Optimising a nanobody against a DUF2442 domain-containing protein, one substitution at a time

Target sequence: MKYERIPHITQILKVEPFKVTCLWNTGEVRVKEFEEDLKQWKADDYEMLLSLIDYDTFRYVSVGETGTLQWVNVPVTFTFDGETRTEPLDLDPIVLYETSKPLSAYRLVPVEEAA
Starting nanobody sequence: QVQLVESGGGLVQAGGSLRLSCTASGRTLDNYAMAWFRQAPGKEREFLATVFWSTGSTYYMDSVKGRFTISRDKGKNTVYLQMDSLKPEDTAVYYCTASDGYAAGRRYWGQGTQVTVSS

The two are predicted to dock like this:
Amino acid sequence: MKYERIPHITQILKVEPFKVTCLWNTGEVRVKEFEEDLKQWKADDYEMLLSLIDYDTFRYVSVGETGTLQWVNVPVTFTFDGETRTEPLDLDPIVLYETSKPLSAYRLVPVEEAA
Amino acid sequence: QVQLVESGGGLVQAGGSLRLSCTASGRTLDNYAMAWFRQAPGKEREFLATVFWSTGSTYYMDSVKGRFTISRDKGKNTVYLQMDSLKPEDTAVYYCTASDGYAAGRRYWGQGTQVTVSS
Repeated sequence: MKYERIPHITQILKVEPFKVTCLWNTGEVRVKEFEEDLKQWKADDYEMLLSLIDYDTFRYVSVGETGTLQWVNVPVTFTFDGETRTEPLDLDPIVLYETSKPLSAYRLVPVEEAA
Repeated sequence: QVQLVESGGGLVQAGGSLRLSCTASGRTLDNYAMAWFRQAPGKEREFLATVFWSTGSTYYMDSVKGRFTISRDKGKNTVYLQMDSLKPEDTAVYYCTASDGYAAGRRYWGQGTQVTVSS
């Protein structure tokens, strides 16, 4: 099937140091790990994204109106078609979906073993 | 930086077909979402379809689903938009775009190619 509904996040289930577990409109629970993204953002010197290296900034992630991850605590100012706009930093939902992993890809550890 | 060059636009009769091409250069496209947008006169830019470069997975807006097909050819570093059953309301400038995950206006954009559908 080449035609799919556009994936979007319906709910954040968990936020951890640099990973976010989300429920998607596909019915999937997926985990997005940001460690490699943070390294790439640092290497590319994406100034507005560098604030996310601080977990006290990162942990306030929320679901935006377009069904993606956003940080209302990180405003981004940009110019498009001659208009200057300021909006919360948000991410492309397709890249998030394609670079996340289903929760089933993770090994479950009983709570007693983790203690 | 990514550079994008569109081609294949032109004038076509309603009901006809057209294939747009977009050649990318400058960086490897692993983990990029490639997409087509369009902008009709007096309207805002409209997202149409996207393909994720590494997997080839495709996603479409309902307005074009079943009529337009996005695809990519890794060997040619090229993204295509096959447009079938064209209508006069498809008249617009079509833009190829690339996103590395930053949606807040951080797409790379081509110069655009004009598509005109006559009745």

The target is a DUF2442 domain-containing protein from Cytophagales, and the binder is a single-domain antibody (VHH). All the structures here, and every gain, loss or tie reported, are computational estimates, not measurements. Residue numbers simply count along each chain as shown, so the nanobody numbers are not a standard antibody scheme.

The site on the target mixes greasy and acidic surface. One helix contributes W41, D44 and L49, with Y46 in a loop close by. A second helix supplies I94, V95, E98 and T99. Between them runs a loop containing D90, L91 and D92, and F78 and F80 sit on neighbouring strands.

In the starting model, all three CDRs of the nanobody reach this surface. In CDR1, R27 forms a salt bridge with target D44, N31 contacts T99 and A33 rests on I94. In CDR2, F52 and Y59 pack around I94, V95 and E98, while T55 and S57 hydrogen-bond to E98. CDR3 runs along the acidic loop, with backbone hydrogen bonds from G101, A103 and A104 and a salt bridge from R107 to D92. Its Y102 packs among W41, Y46 and L49. From the framework, R45 pairs with D81. Each mutant below is built on the best design so far, the incumbent.

1. The N31M mutant versus the incumbent: it is predicted to bind far weaker. N31, in CDR1, is a polar side chain packed against target T99. With methionine there, the model no longer places the nanobody reliably, so no new contacts can be read. A likely factor is the exchange of a polar side chain for a greasy one beside a threonine, although losing one small contact hardly accounts for so large a drop. The incumbent stays.

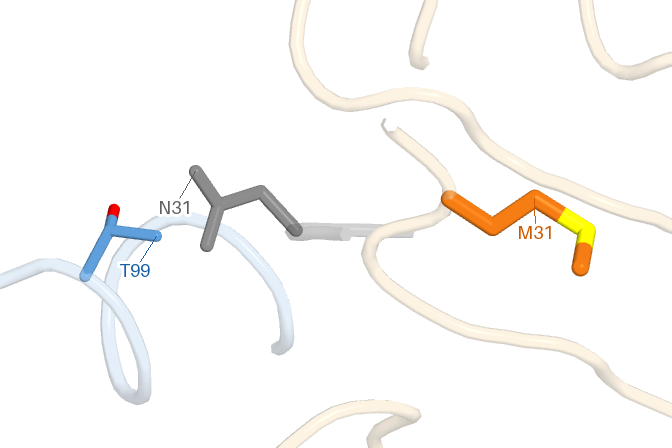
N31M in CDR1, modelled onto the earlier design's pose, with the old side chain in gray, the new one in orange and target T99 in blue. Only one of the repeated predictions is pictured each time, with dashes for its possible hydrogen bonds; only those that persist from model to model count as bonds in the text.

2. Predicted affinity class for F52L: severely compromised. F52 is a CDR2 aromatic that packs on target V95 and E98. Leucine is also hydrophobic, but it is smaller and has no ring, and the mutant yields no dependable binding pose. The inference is that this spot needs the breadth of an aromatic side chain, not just greasiness. The incumbent is unchanged.

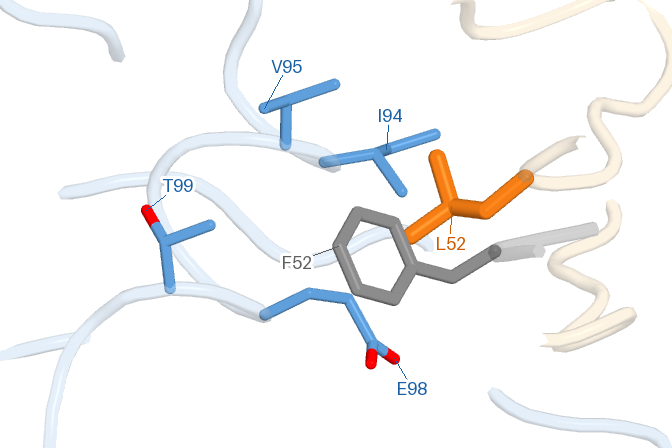
F52L in CDR2, shown with target I94, V95, E98 and T99.

3. In the G101R + A104R mutant, recognition of the target is predicted to be much poorer. Both residues are in CDR3, where they work through their backbones: G101 exchanges a hydrogen bond with the backbone of target D92, and the backbone of A104 bonds to D90. The arginines bring positive charge towards an acidic loop, yet the model finds no trustworthy arrangement. Two long side chains may simply not fit where the loop runs so close, but the pair cannot show which one does the damage. Neither is kept.

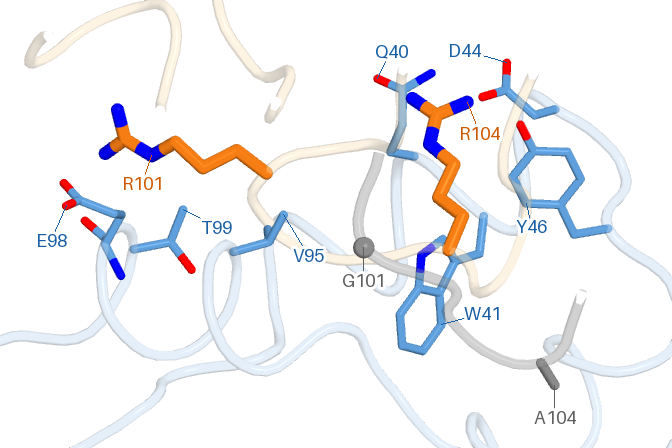
G101R and A104R in CDR3, modelled onto the earlier design's pose, near target W41, D44, Y46 and V95.

4. The N31V mutant versus the incumbent: the computed binding is again far weaker. This returns to the CDR1 asparagine that touches target T99, now with a compact, branched hydrophobic side chain. As with methionine, the pose is too uncertain to interpret. Since a short and a long greasy residue both fail in the model, lost polarity is a more plausible common cause than size. N31 remains in the incumbent.

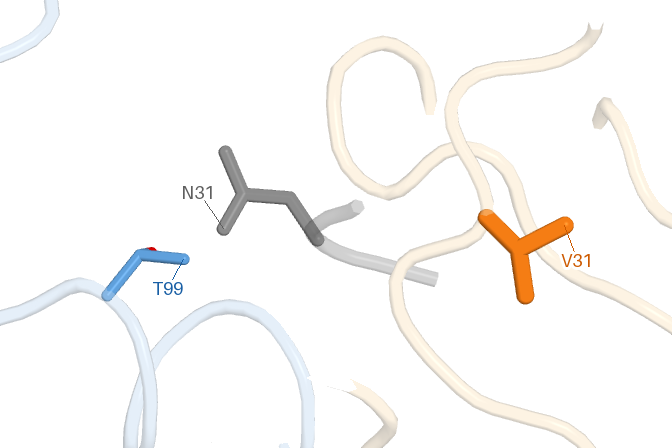
N31V in CDR1, modelled onto the earlier design's pose, beside target T99.

5. Predicted affinity class for T50A: improved. T50 sits in CDR2 and packs on target I94. Alanine is smaller and makes only marginal contact with that isoleucine, so the contacts do not explain the gain. One possibility is that removing a polar hydroxyl next to an aliphatic residue costs nothing and relieves a slight mismatch. T50A is carried forward, and the mutant becomes the incumbent.

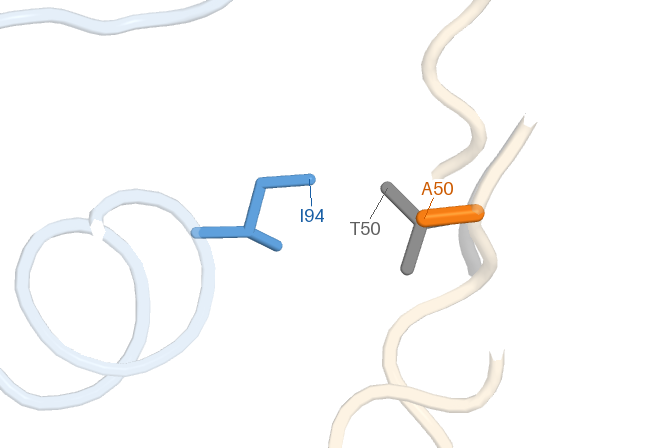
T50A in CDR2, shown with target I94.

6. In the A33M mutant, recognition of the target is predicted to be much poorer. A33 is a small CDR1 residue resting on target I94. Methionine keeps that contact and adds one to D92, and binder D62 no longer sits near the like-charged E4, which should help if anything. More contact therefore comes with a worse prediction. The probable reason is bulk: the long side chain has to be accommodated where alanine fitted easily. The incumbent stays.

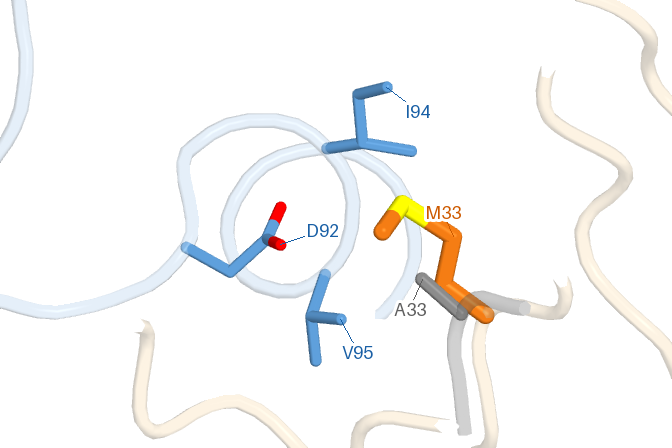
A33M in CDR1, shown with target D92, I94 and V95.

7. The F52Y + S99D mutant versus the incumbent: it is predicted to bind far weaker. In CDR2, Y52 still packs on target V95 and E98, just as F52 did. In CDR3, S99 had hydrogen-bonded to D92, whereas D99 sets a negative charge beside that aspartate. Contacts from N31 to T99 and from Y102 to Y46 also disappear. Charge repulsion at D92 is the obvious suspect, but the trial does not separate it from the added hydroxyl at position 52. Neither substitution is kept.

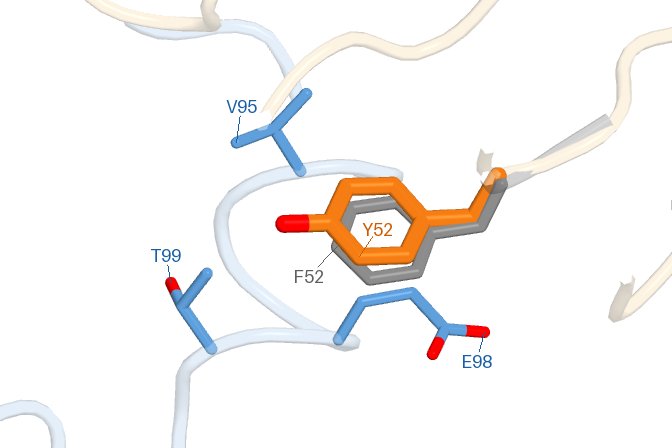
F52Y in CDR2, shown with target V95, E98 and T99.

8. Predicted affinity class for Y102F: unaltered. Y102, in CDR3, packs on target Y46 and L49. Phenylalanine keeps both and also reaches W41, L89 and L91, while binder D62 moves away from E4. The wider contact brings no predicted gain, for reasons the model does not reveal. It does suggest that the tyrosine hydroxyl is dispensable here. The incumbent keeps Y102.

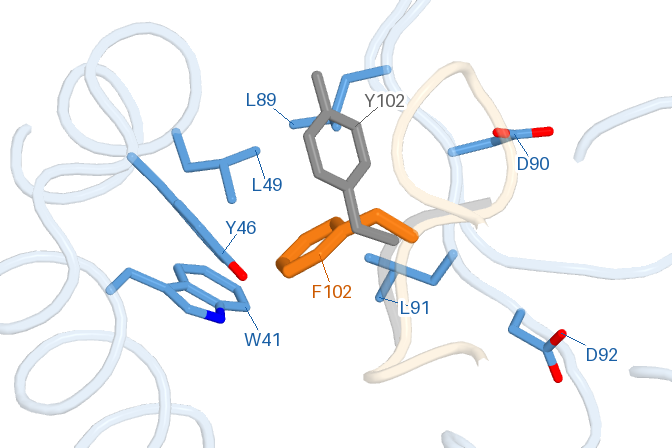
Y102F in CDR3, shown with target W41, Y46, L49, L89 and L91.

9. In the N31L + Y59D mutant, recognition of the target is predicted to be much poorer. N31 touches target T99 from CDR1. Y59, in CDR2, packs on P7 and I94 and hydrogen-bonds to E98. No reliable pose emerges for the double mutant. An aspartate at 59 would give up the aromatic ring and bring negative charge towards E98, while the leucine makes position 31 greasy. Either could be harmful, and the pair does not apportion the blame. The incumbent stands.

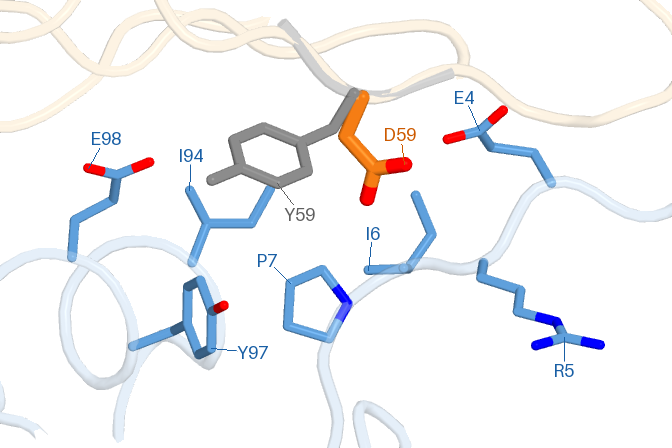
Y59D in CDR2, modelled onto the earlier design's pose, near target P7, I94 and E98.

10. The S57N + Y102L mutant versus the incumbent: the computed binding is tighter. In CDR2, N57 keeps the hydrogen bond that S57 made to target E98 and also packs against it, and neighbouring Y59 gains contact with E98 too. In CDR3, L102 holds Y46 and L49 and adds W41. Binder D62 also moves away from E4. A slightly longer polar side chain at 57 and a purely aliphatic one at 102 both suit their surroundings, but the gain belongs to the pair. Both are carried forward in the new incumbent.

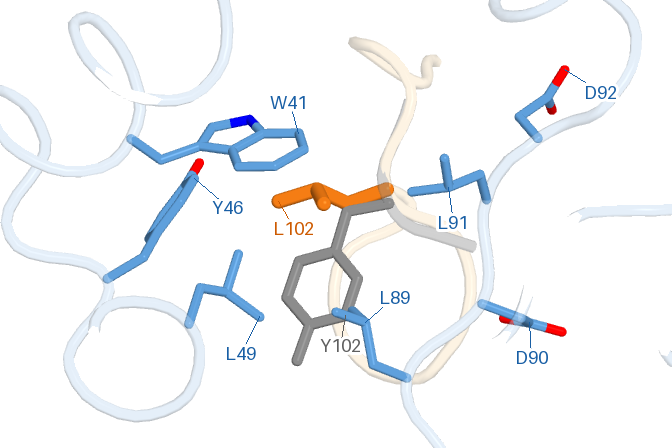
Y102L in CDR3, shown with target W41, Y46, L49, L89 and L91.

11. Predicted affinity class for R107K: unaltered. R107 is a CDR3 residue in a salt bridge with target D92. Lysine keeps the positive charge but only grazes the aspartate in the model. The close ion pair therefore seems to contribute little by itself, perhaps because a positive charge in the vicinity is enough. The incumbent keeps R107.

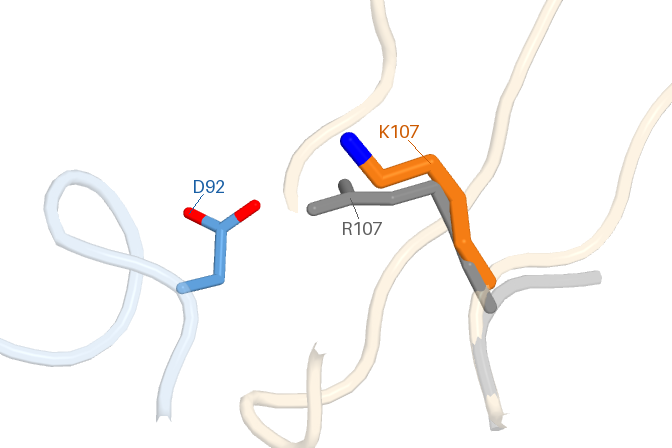
R107K in CDR3, shown with target D92.

12. In the A33T mutant, recognition of the target is predicted to be poorer. Threonine is only a little larger than the CDR1 alanine it replaces, and it still packs on target I94. Elsewhere, Y59 loses its packing on E98. As with methionine at this position, keeping the I94 contact does not rescue the mutant, which again points to a preference for a very small side chain. A33 stays.

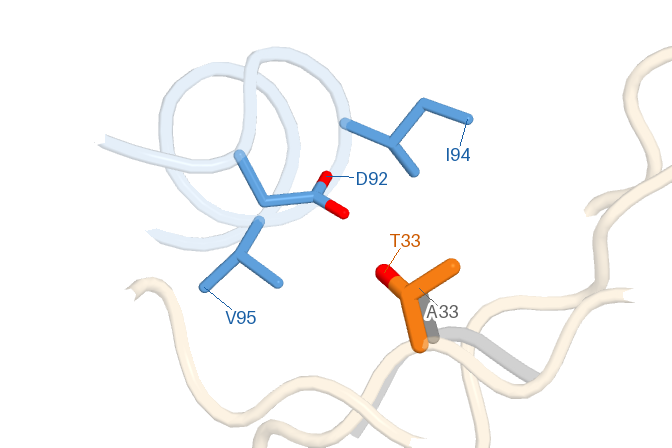
A33T in CDR1, shown with target D92, I94 and V95.

13. The A33P + R107D mutant versus the incumbent: it is predicted to bind far weaker. In CDR1, P33 packs on target I94 and also reaches V95. In CDR3, D107 replaces a salt bridge to D92 with a like charge close to it. R27 loses its salt bridge with D44, and S99 and A103 lose packing on D92 and L91. Reversing the charge opposite an acidic residue is a likely contributor, though the proline may share the blame. The incumbent is unchanged.

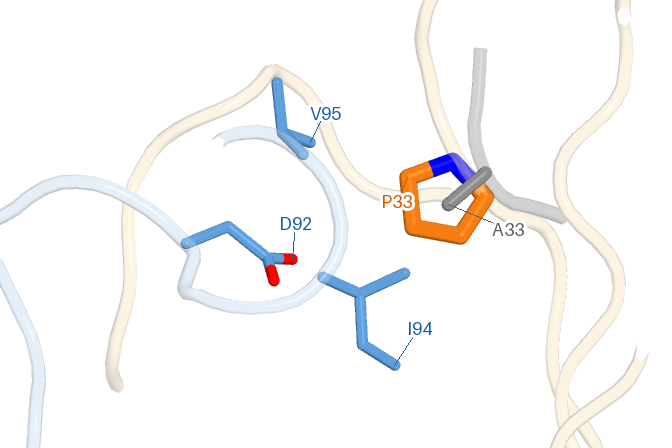
A33P in CDR1, shown with target D92, I94 and V95.

14. Predicted affinity class for Y59F + L102D: compromised. In CDR2, F59 retains the packing on target P7, I94 and E98 but loses the hydrogen bond to E98. In CDR3, D102 gives up W41 and only skims Y46 and L49, which L102 had packed against firmly. A charged side chain is poorly matched to that greasy patch, so it may well matter, but the lost hydrogen bond could also contribute. Neither substitution is kept.

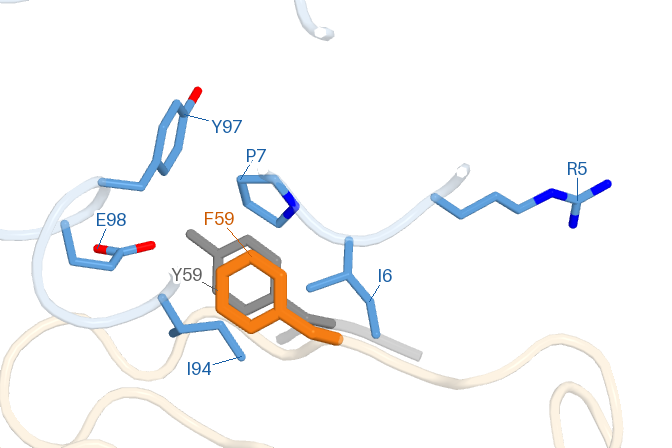
Y59F in CDR2, shown with target P7, I94 and E98.

15. In the A104L mutant, recognition of the target is predicted to be intact. The backbone of A104, in CDR3, hydrogen-bonds to target D90. With leucine that bond is no longer seen, and the new side chain packs on F78 instead. The hydrophobic contact may offset the lost bond, leaving no net change. The incumbent keeps A104.

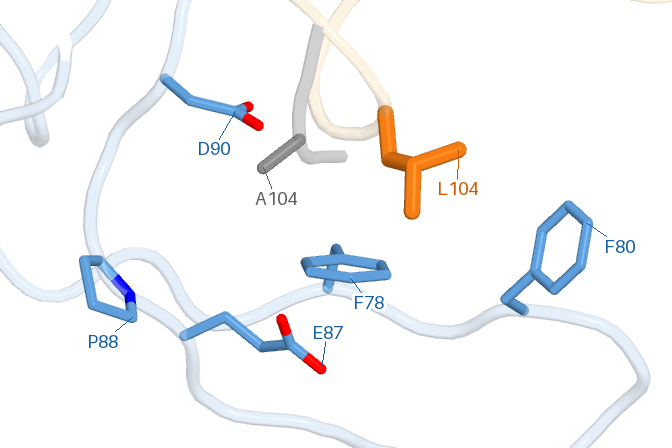
A104L in CDR3, shown with target F78, F80, E87, P88 and D90.

16. The R106Y mutant versus the incumbent: it is predicted to bind tighter. R106, in CDR3, packs only on target Y46. Tyrosine keeps that contact and adds L49, V76 and L89. An aromatic side chain should suit this largely hydrophobic cluster better than a charged one, and the broader packing agrees with that reading. R106Y is carried forward, and the mutant is the new incumbent.

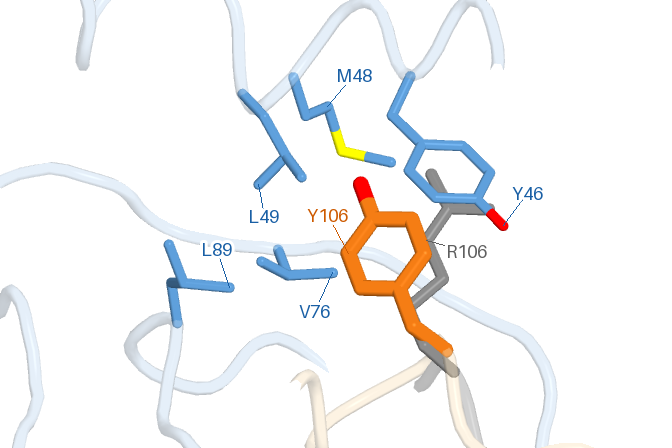
R106Y in CDR3, shown with target Y46, M48, L49, V76 and L89.

17. Predicted affinity class for Y108V: unaltered. Y108, late in CDR3, hydrogen-bonds to target Y46. Valine cannot make a side-chain hydrogen bond and has no lasting contact with the target. That this costs nothing in the prediction suggests the bond adds little to the interface. The incumbent keeps Y108.

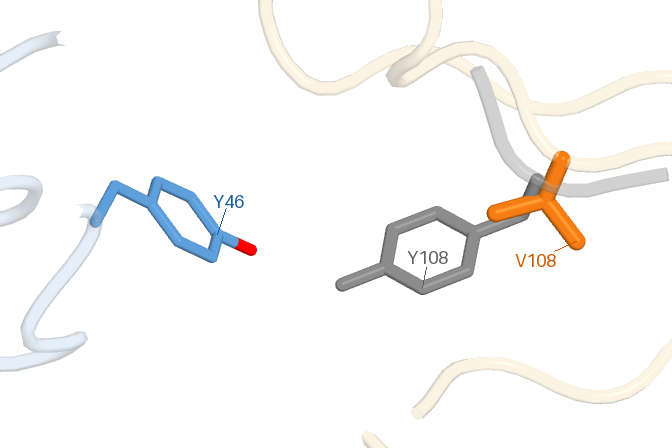
Y108V in CDR3, shown with target Y46.

18. In the G101K mutant, recognition of the target is predicted to be much poorer. G101 shares a backbone-to-backbone hydrogen bond with target D92. Lysine loses it and only brushes W41, D92 and V95, despite carrying a charge opposite to that of D92. The disturbance spreads: R45 loses its salt bridge with D81, F52 its contact with T99, and A103 its packing on D90. A long side chain probably cannot be accommodated where glycine lets the loop sit close. G101 stays.

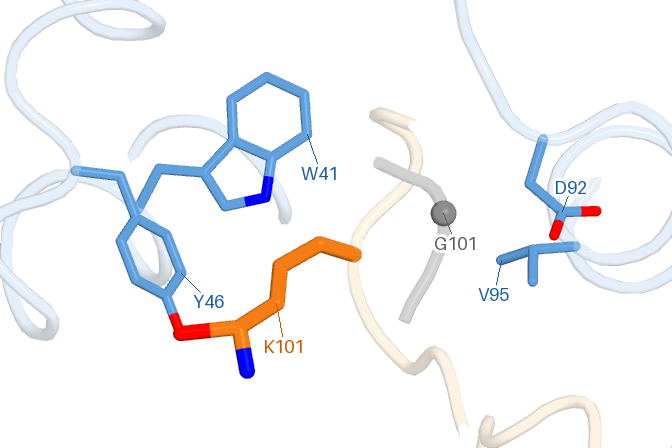
G101K in CDR3, shown with target W41, Y46, D92 and V95.

The best design is therefore the R106Y mutant, which carries T50A, S57N, Y102L and R106Y together. It is predicted to bind far tighter than the starting nanobody, and its modelled interface is confident.

Final nanobody sequence: QVQLVESGGGLVQAGGSLRLSCTASGRTLDNYAMAWFRQAPGKEREFLAAVFWSTGNTYYMDSVKGRFTISRDKGKNTVYLQMDSLKPEDTAVYYCTASDGLAAGYRYWGQGTQVTVSS

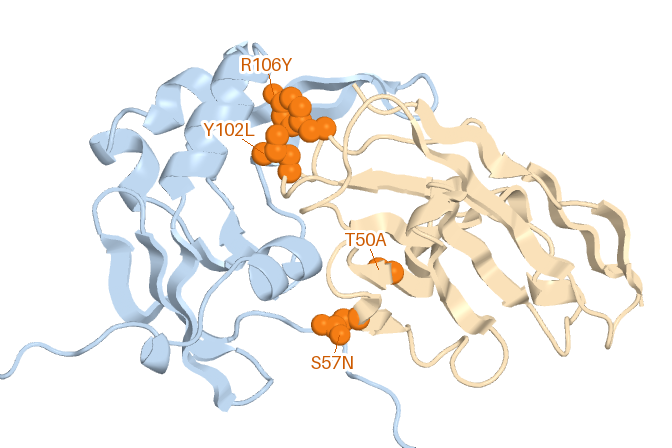
The whole final complex, with the target in pale blue, the binder in pale orange and the side chains that differ from the start as orange spheres.

What this target wants from a binder, as far as the predictions go, is a close backbone fit along its acidic loop with greasy side chains on either side. At position 101 they favor glycine, whose backbone pairs with target D92; lysine alone is heavily penalised. Next to it, 104 tolerates leucine as well as alanine, while arginine has been tried there only alongside G101R.

For the hydrophobic patch around W41, Y46 and L49, the predictions favor uncharged, greasy side chains. Tyrosine at 106 helps on its own. At 102, tyrosine and phenylalanine score alike, leucine arrives in a winning pair and aspartate in a losing one.

Around I94, small is better: alanine at 50, and alanine at 33, where even threonine costs something. Position 52 favors phenylalanine over leucine, with tyrosine untested alone. N31 should stay polar, since methionine and valine both fail there. Y59 looks worth keeping for its packing and its bond to E98, but both of its replacements came with a second substitution.

Finally, the target's acidic residues argue against adding negative charge. Aspartate at 99 or 107 sits close to D92 in losing mutants, though each had a partner. Lysine can stand in for arginine at 107, and the Y108 hydrogen bond appears dispensable. Contact alone is a poor guide: A33M gains some and is predicted to lose badly, while T50A gives some up and is predicted to improve.